Target, the Mrr-like N-terminal domain-containing restriction system protein of an Acidimicrobiaceae bacterium (possibly a single domain of it): MAYIAKITDEELPTWLSADQLMLWTLRALRDGGGPAHLDVVHKRLGELLRIPEDLLWLEYPPEAEQEGPVVRHRMQFALTDLGFLGLVHTDNKGTWSLLDEGADFLKPLDEEDAPRAERDWSRKTGIKLTPAEGKLERKLIARKRAEHKERFRKKKPPPPTPPERPDDWPTGPFTSRGAPQVATCRSLTQQ

Starting design, an 89-residue helical minibinder: MSEEERELERLKRLAREYVKRYKEAGYSQADIRDFVLENLKEAAPEEGDFMRRVMDAIVDGDDDELSEEELRAKNRLQDLLYSLLRKGR

Structure prediction before any mutation:
């Protein structure tokens, strides 16, 4: 059982994002040595980064659509993206495992599994990285962006069908971009 | 409610419907995430606008220059999107 603080939307941590958690989530899986439930990964992530318990268990406010600890939810983002990158696998029931490609990705950090230097979470400055860690984080973000662009280029998306005005619904799913946002076509650059 | 909050709520509503529509069409989670992100970026109207900057940061990973308010909106929209991807069917 963890103490769960209820906070406002403005109090949610901005300095601890899913993108920042991808590398560390991958390392938490490697440290575990086998498949692990996301709750186990969450606790190991806290240990690895020395996240204070009140921050590790900080929950979304009651009016939010998300439930549970913010860090755990963003860790699940990271796991999802790592899965899209082919570095981890899930049984789709909350258990995650490191794939060989994920282990290979972490090789430059061999012998760096020991706890890092003391972190000052009171400063809310995000996760400070060694040069090797920083390089791998940038590679993860770059791969995510590259795969996003390639997937989008390869598979043309179906036309969006905005639901706000059912009586204004376009007659077909094709390229109807006449949404009320046409005013944005005043952009100086092309869409 | 500020203009920025109204726009965030509008994009959140669109995200819910886009995810629903793509799931009904049988697309994979990876495809749905990418398709929804690009459609939300298109729905954020102006280059340099608050929500366009947020969407660009989500898609391109370029959030070094975001204000605190932009980072907050980015995190909230990402939080919602992944919640939607994992729910249901």

The site combined helices with a proline-rich loop. Binder helix 2 lay against target F84 and the basic helix bearing H148, R151 and K155. Binder helix 1 met the loop around target P160, helix 3 reached target R145, and helix 4 ran past target D9, T14, R74, F77 and D81.

Every structure and outcome here was computed, and no affinity was measured. Each round mutated the incumbent, the best design up to that point.

## Round 1: Four scattered positions

The first mutations were E9R/Q29P/N39Y/L71R. Binder Q29 had rested on target F84, N39 on target P160 and L71 on target T14, while E9 had no stable partner.

Predicted affinity was higher, and this became the incumbent. In a shifted pose, binder Y39 spread across target F152 and P158 through P160 and hydrogen-bonded to the P157 backbone. The other positions gained no partners. Aromatic rings suit proline surfaces, making Y39 the likeliest contributor, though it was not tested alone.

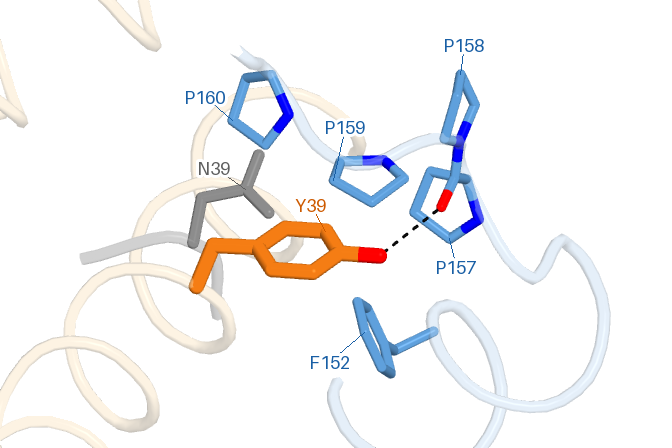
N39Y beside target F152 and P157 through P160, with the old side chain gray, the new one orange and target residues blue. Dashes in these pictures mark polar contacts in a single prediction; the text goes by what most predictions agree on, which may be fewer bonds.

## Round 2: Exchanging rings

E17A/F35L/R76Y/Y82F came next. Binder F35 had lain against target F152, K155 and P157, and R76 had paired with target D9. Binder Y82 had touched target F77 and T80 and hydrogen-bonded to D81; E17 lacked a steady contact.

The set was computed to be unfavorable. Binder L35 retained only target F152, Y76 gave up the salt bridge, and F82, without a hydroxyl, moved toward target H73 and Q76. Any of these losses could have mattered.

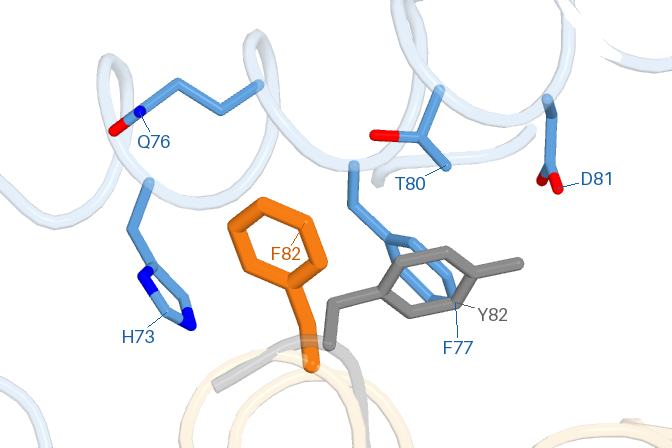
Y82F with target H73, Q76, F77, T80 and D81.

## Round 3: The aromatics of helix 2

F35Q/Y39I/D60W/R86H replaced both binder rings facing target F152 and the proline loop. Binder D60 had formed a salt bridge with target R145, and R86 had grazed target H73 and Q76.

Predicted affinity was much lower. Binder Q35 reached only target P158, and I39 had no lasting contact. Binder W60 leaned on target R145 and K149, and H86 hydrogen-bonded to target T80, but these apparently could not replace the aromatic packing and charge pair.

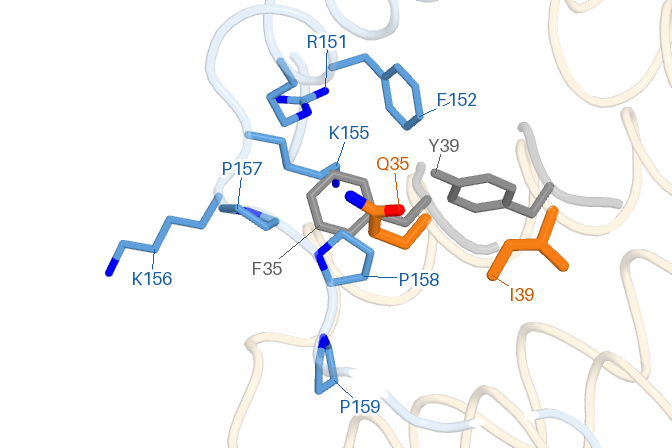
F35Q/Y39I with target F152, K155 and P157 through P159.

## Round 4: Along helix 4

Before N75Q/Q78N/S83L/R86K, binder N75 had hydrogen-bonded to the backbone of target P13 and T14 and touched R74. Binder Q78 had rested on target F77, while S83 and R86 only skimmed the surface.

These mutations were predicted to be harmful. Binder Q75 lost the backbone bonds and N78 drew back from target F77, although L83 met target Q66. Backbone bonds demand precise reach, so glutamine may have been too long at 75.

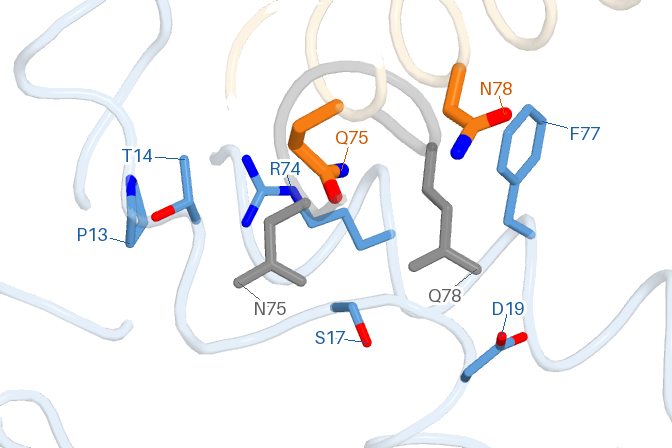
N75Q/Q78N with target P13, T14, R74 and F77.

## Round 5: Facing the proline loop

In Y22I/Y27F/F35M/E38Y, the binder's Y22 had touched target P160 and bonded to the P158 backbone, Y27 had brushed P158, and F35 had covered target F152, K155 and P157. Binder E38 had hydrogen-bonded to target H148 and paired with K149.

The result was computed to be strongly unfavorable. Binder M35 kept only target P157, Y38 kept F152 without the polar bonds, and I22 still touched P160. Binder Y39 also left target F152, suggesting that the whole aromatic cluster had loosened.

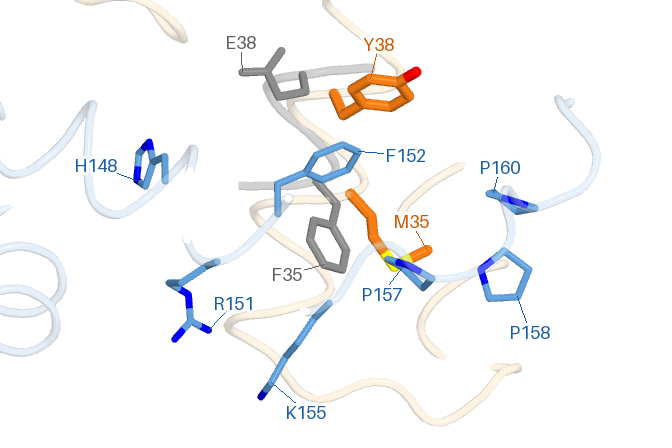
F35M/E38Y with target H148, F152, K155 and P157.

## Round 6: Across helices 2, 3 and 4

A30E/K41R/V59F/N75L altered binder A30, which lay on target F84 and R151, and V59, which lay on target H148. Binder K41 had sat near the like-charged target K149, and N75 had bonded to the target backbone.

Predicted affinity fell. Binder E30 left target R151, R41 had no steady partner, and F59 added a backbone bond to target R145. Binder L75 touched target T14 and S17, but its side chain could not hydrogen-bond. As with glutamine, losing those bonds was a plausible cost.

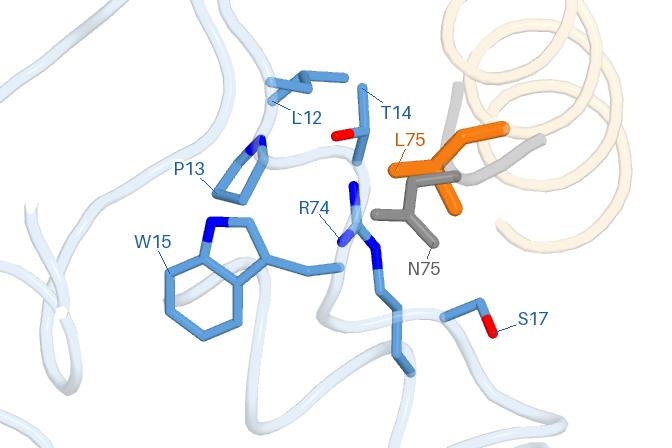
N75L with target P13, T14, S17 and R74.

## Round 7: Helices 1, 2 and 4

Y22L/A30E/S83Y/R86Q again replaced binder Y22, on target P158 and P160, and A30, on target F84 and R151. Binder S83 and R86 had been marginal contacts.

This combination was also predicted to be harmful. Binder E30 now paired with target R151, Y83 met target E65 and Q66, and Q86 bonded to target T80. However, binder Y18 came off target P160 and F35 off P157, so weaker packing on the loop may have outweighed those additions.

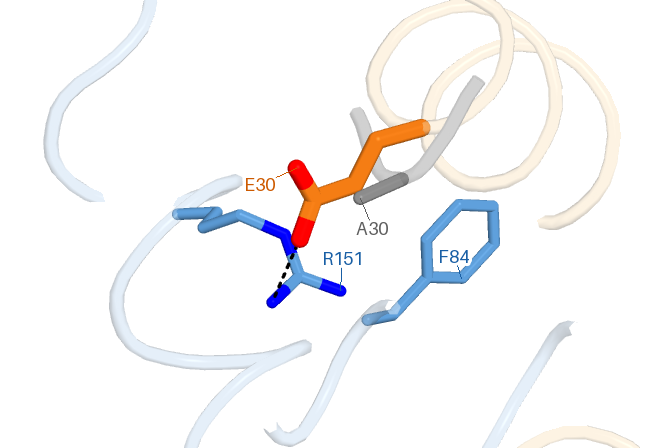
A30E with target F84 and R151.

## Round 8: Around the rim

R21K/D63Y/K74H/R86F involved peripheral positions. Binder R21 had touched target P162, K74 had grazed target S17, R86 had grazed target H73 and Q76, and D63 had no regular partner.

The mutations were predicted to be harmless but no improvement, and the incumbent stayed. Binder Y63 found target T14 and S17 and F86 found T80, while K21 made only faint contact and H74 none that lasted. Either these positions were tolerant or their effects cancelled.

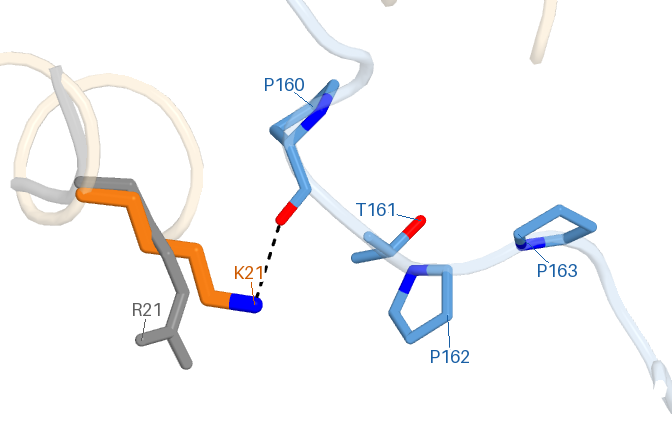
R21K with target P160 through P163.

## Round 9: Position 78

Q78E alone turned an amide into an acid where binder helix 4 rested on target F77.

It was predicted to be helpful and joined the incumbent. Binder E78 itself only brushed target F77, while binder R72 gained contact with target D9 and binder Y82 with target D81. Helix 4 may have settled better, but the contacts did not clearly explain the gain.

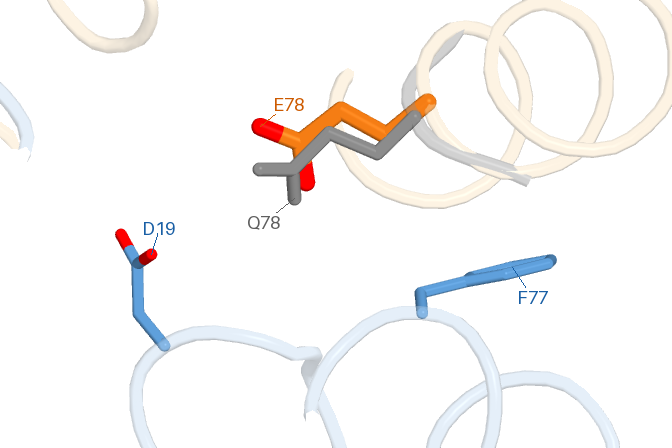
Q78E with target D19 and F77.

## Round 10: Helices 3 and 4

A57E/V59Y/Y82L/R86H followed. Binder A57 had skimmed target R145, V59 had touched H148, and R86 had skimmed Q76. Binder Y82 had lain across target F77, T80 and D81, hydrogen-bonding to the last.

Predicted affinity dropped sharply. Binder E57 gained a salt bridge to target R145 and Y59 reached K149, but L82 abandoned target T80 and D81 for H73 and Q76. Phenylalanine had done likewise, hinting that the tyrosine hydroxyl held this end in place.

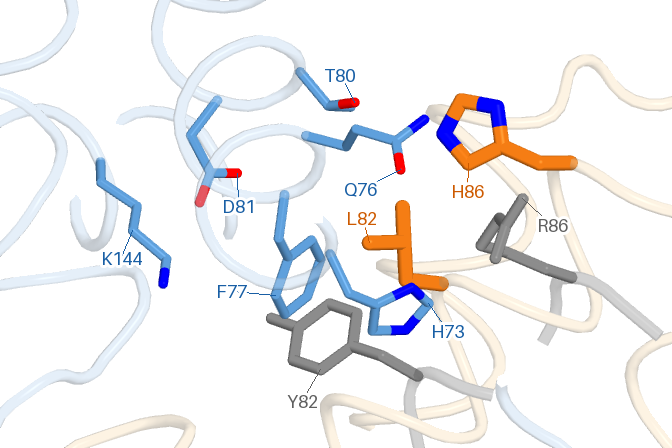
Y82L/R86H with target H73, Q76, F77, T80 and D81.

## Round 11: Position 58

I58D put an acid on binder helix 3, where isoleucine had made slight contact with target R145.

The mutation was computed to be highly unfavorable. Binder D58 gained a salt bridge and a backbone bond to target R145, yet the distant binder Y82 lost target D81. The isoleucine may have supported the binder's own fold, a role that a charged side chain would fill poorly.

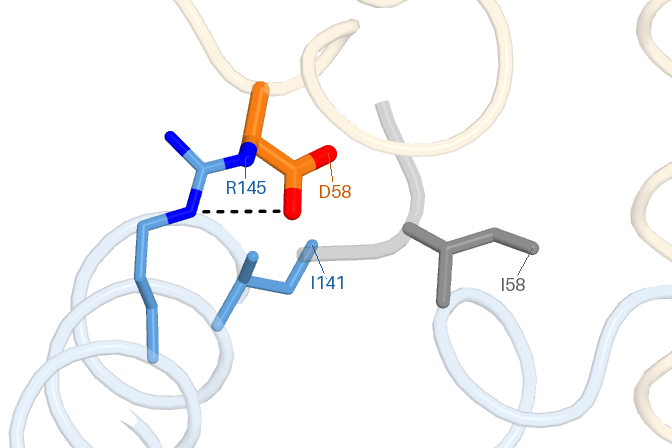
I58D with target I141 and R145, the old binder laid onto the new pose.

## Round 12: Position 35

F35E replaced only the binder ring that lay among target R151, F152, K155 and P157.

Predicted affinity was far lower, and the complex could not be modelled reliably enough to assign contacts. Despite the nearby positive charges, this spot seemed to require a broad hydrophobic surface.

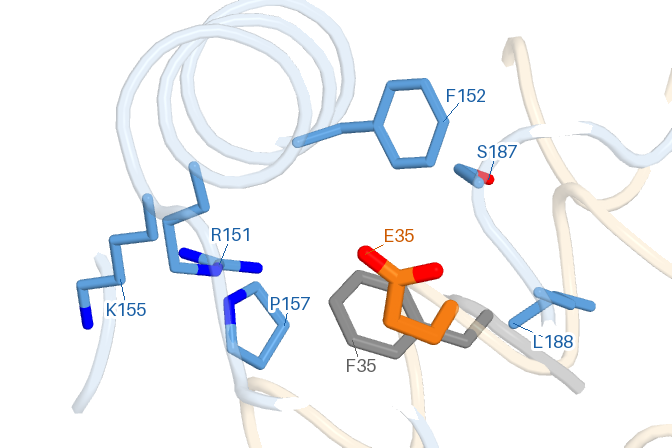
F35E with target R151, F152, K155 and P157.

## Round 13: Helix 1 into helix 2

E5W/Y22E/Y27L/F35K removed binder rings near the loop: Y22 from target P158 and P160, Y27 from the edge of P157 and P158, and F35 from the patch around target F152. Binder E5 had no steady partner.

The set was predicted to be very harmful, again leaving no trustworthy binding geometry. A charge at 35 could have been enough, as in round 12, but the other mutations may have contributed.

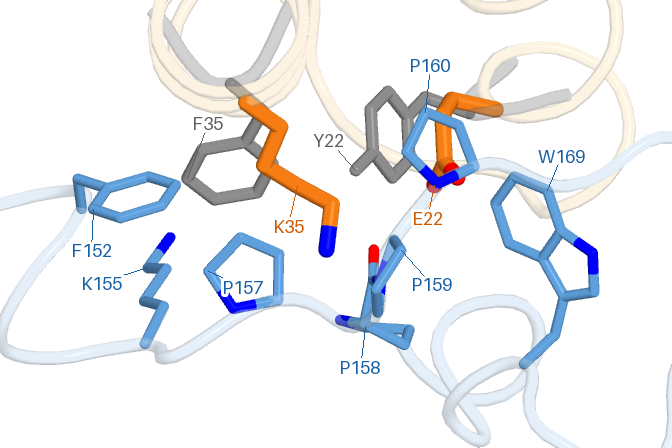
F35K/Y22E with target F152, K155 and P157 through P160, the variant laid onto the earlier design's pose.

## Round 14: Helix 1 and position 86

With R13E/R21M/Y22F/R86M, binder Y22 lost the hydroxyl available for bonding to the target P158 backbone. Binder R21 had touched target P163, R86 had grazed target Q76, and R13 had no stable contact.

Predicted affinity rose, and all four mutations were carried forward. As the pose shifted, binder F22 lay on target P157 and P160, M21 on P160 and T161, and M86 on Q76 and F77. Binder E47 also paired with target R165. Better nonpolar packing, and fewer arginines facing a basic region, were plausible reasons, though no mutation was isolated.

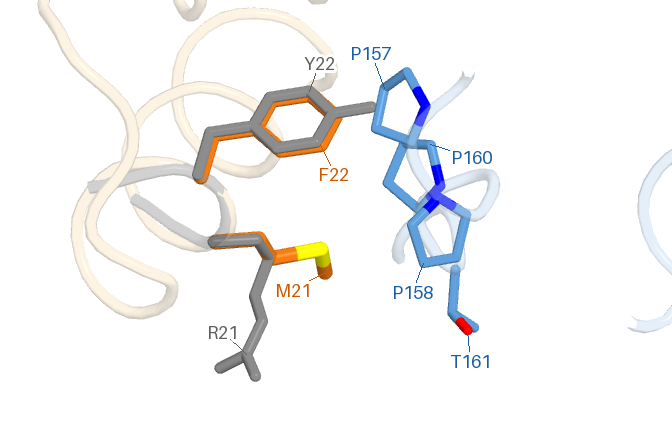
R21M/Y22F with target P157, P158, P160 and T161, the old binder laid onto the new pose.

## Round 15: Position 68

E68L changed a glutamate early in binder helix 4 that had no consistent target contact.

It was computed to be unfavorable. Binder L68 reached target W15, but R72 left target E10, D79 left F77 and M86 left Q76. The new contact may have pulled the helix slightly out of place.

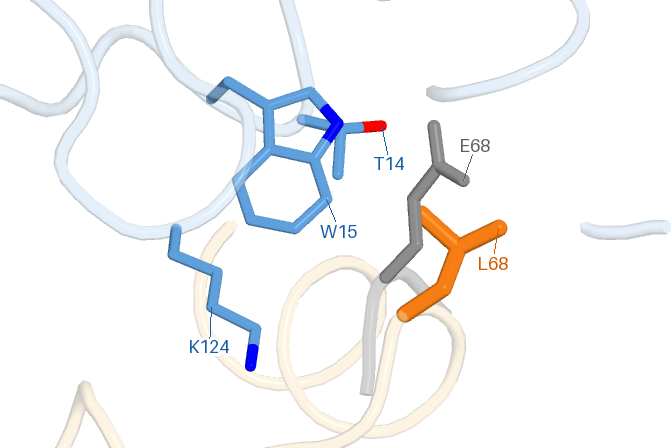
E68L with target T14, W15 and K124.

## Round 16: Position 80

L80F enlarged a binder helix 4 residue that had only brushed target E65 and Q66.

Predicted affinity was much lower. Binder F80 pressed on target E65 and the pose moved, separating binder F35 from target R151 and binder E47 from target R165. The native leucine's size and shape probably suited this position better than a rigid ring.

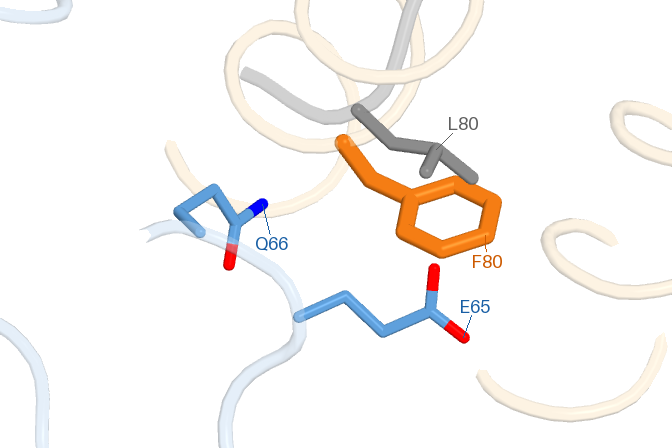
L80F with target E65 and Q66.

## Round 17: Helices 1, 2 and 4 again

E3V/E47N/R76Y/L80P replaced binder E47 and R76, which had paired with target R165 and D9 respectively. Binder L80 had grazed target E65 and Q66, and E3 had no steady partner.

The mutations were predicted to be severely harmful. Both salt bridges disappeared, with binder Y76 moving onto target I4 and I7 and P80 onto Q66. Proline may also have distorted helix 4, but the causes could not be separated.

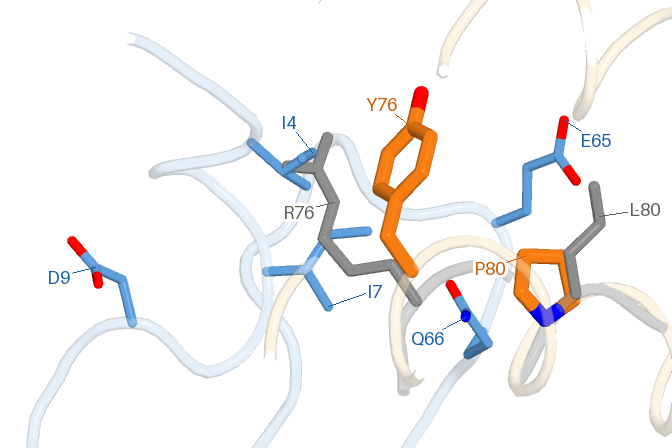
R76Y/L80P with target I4, I7, D9, E65 and Q66.

## The resulting design

The best design came from round 14 and carried E9R/R13E/R21M/Y22F/Q29P/N39Y/L71R/Q78E/R86M. Its interface was confidently modelled, and its predicted affinity was far higher than the start's.

Final sequence: MSEEERELRRLKELAREYVKMFKEAGYSPADIRDFVLEYLKEAAPEEGDFMRRVMDAIVDGDDDELSEEERRAKNRLEDLLYSLLMKGR

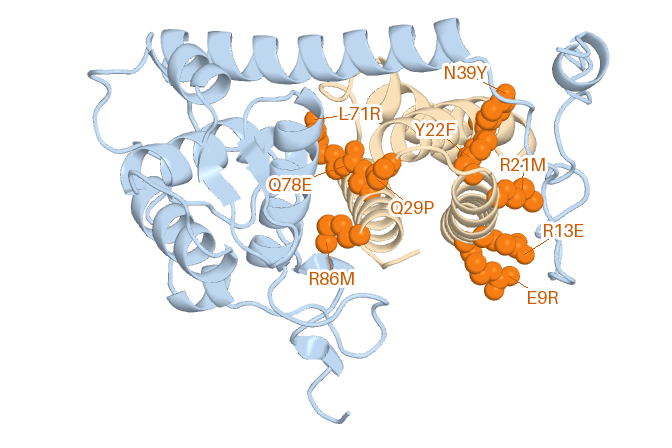
The final complex, with the target pale blue, the binder pale orange and side chains that differ from the start as orange spheres.

The predictions favored aromatic rings against target F152 and the proline loop, supplied by binder Y18, F22, F35 and Y39. Every variant that replaced F35 fared worse, and glutamate alone was enough to do so. Around this patch, binder acids D31, D34 and E38 complemented the target's basic helix, while E47 met target R165.

On helix 4, the favored arrangement had binder N75 bonding to the target T14 backbone, R76 pairing with target D9, D79 with target R74, and Y82 bonding to target D81. Much of this evidence came from combined mutations, whereas the predicted benefit of glutamate at 78 was shown alone.

The predictions argued against charge at binder 35, aspartate at 58, leucine at 68, and a ring or proline at 80. They favored preserving the aromatic cluster and the seating of helix 4 over adding contacts at the edge, since even new salt bridges repeatedly accompanied lower predicted affinity.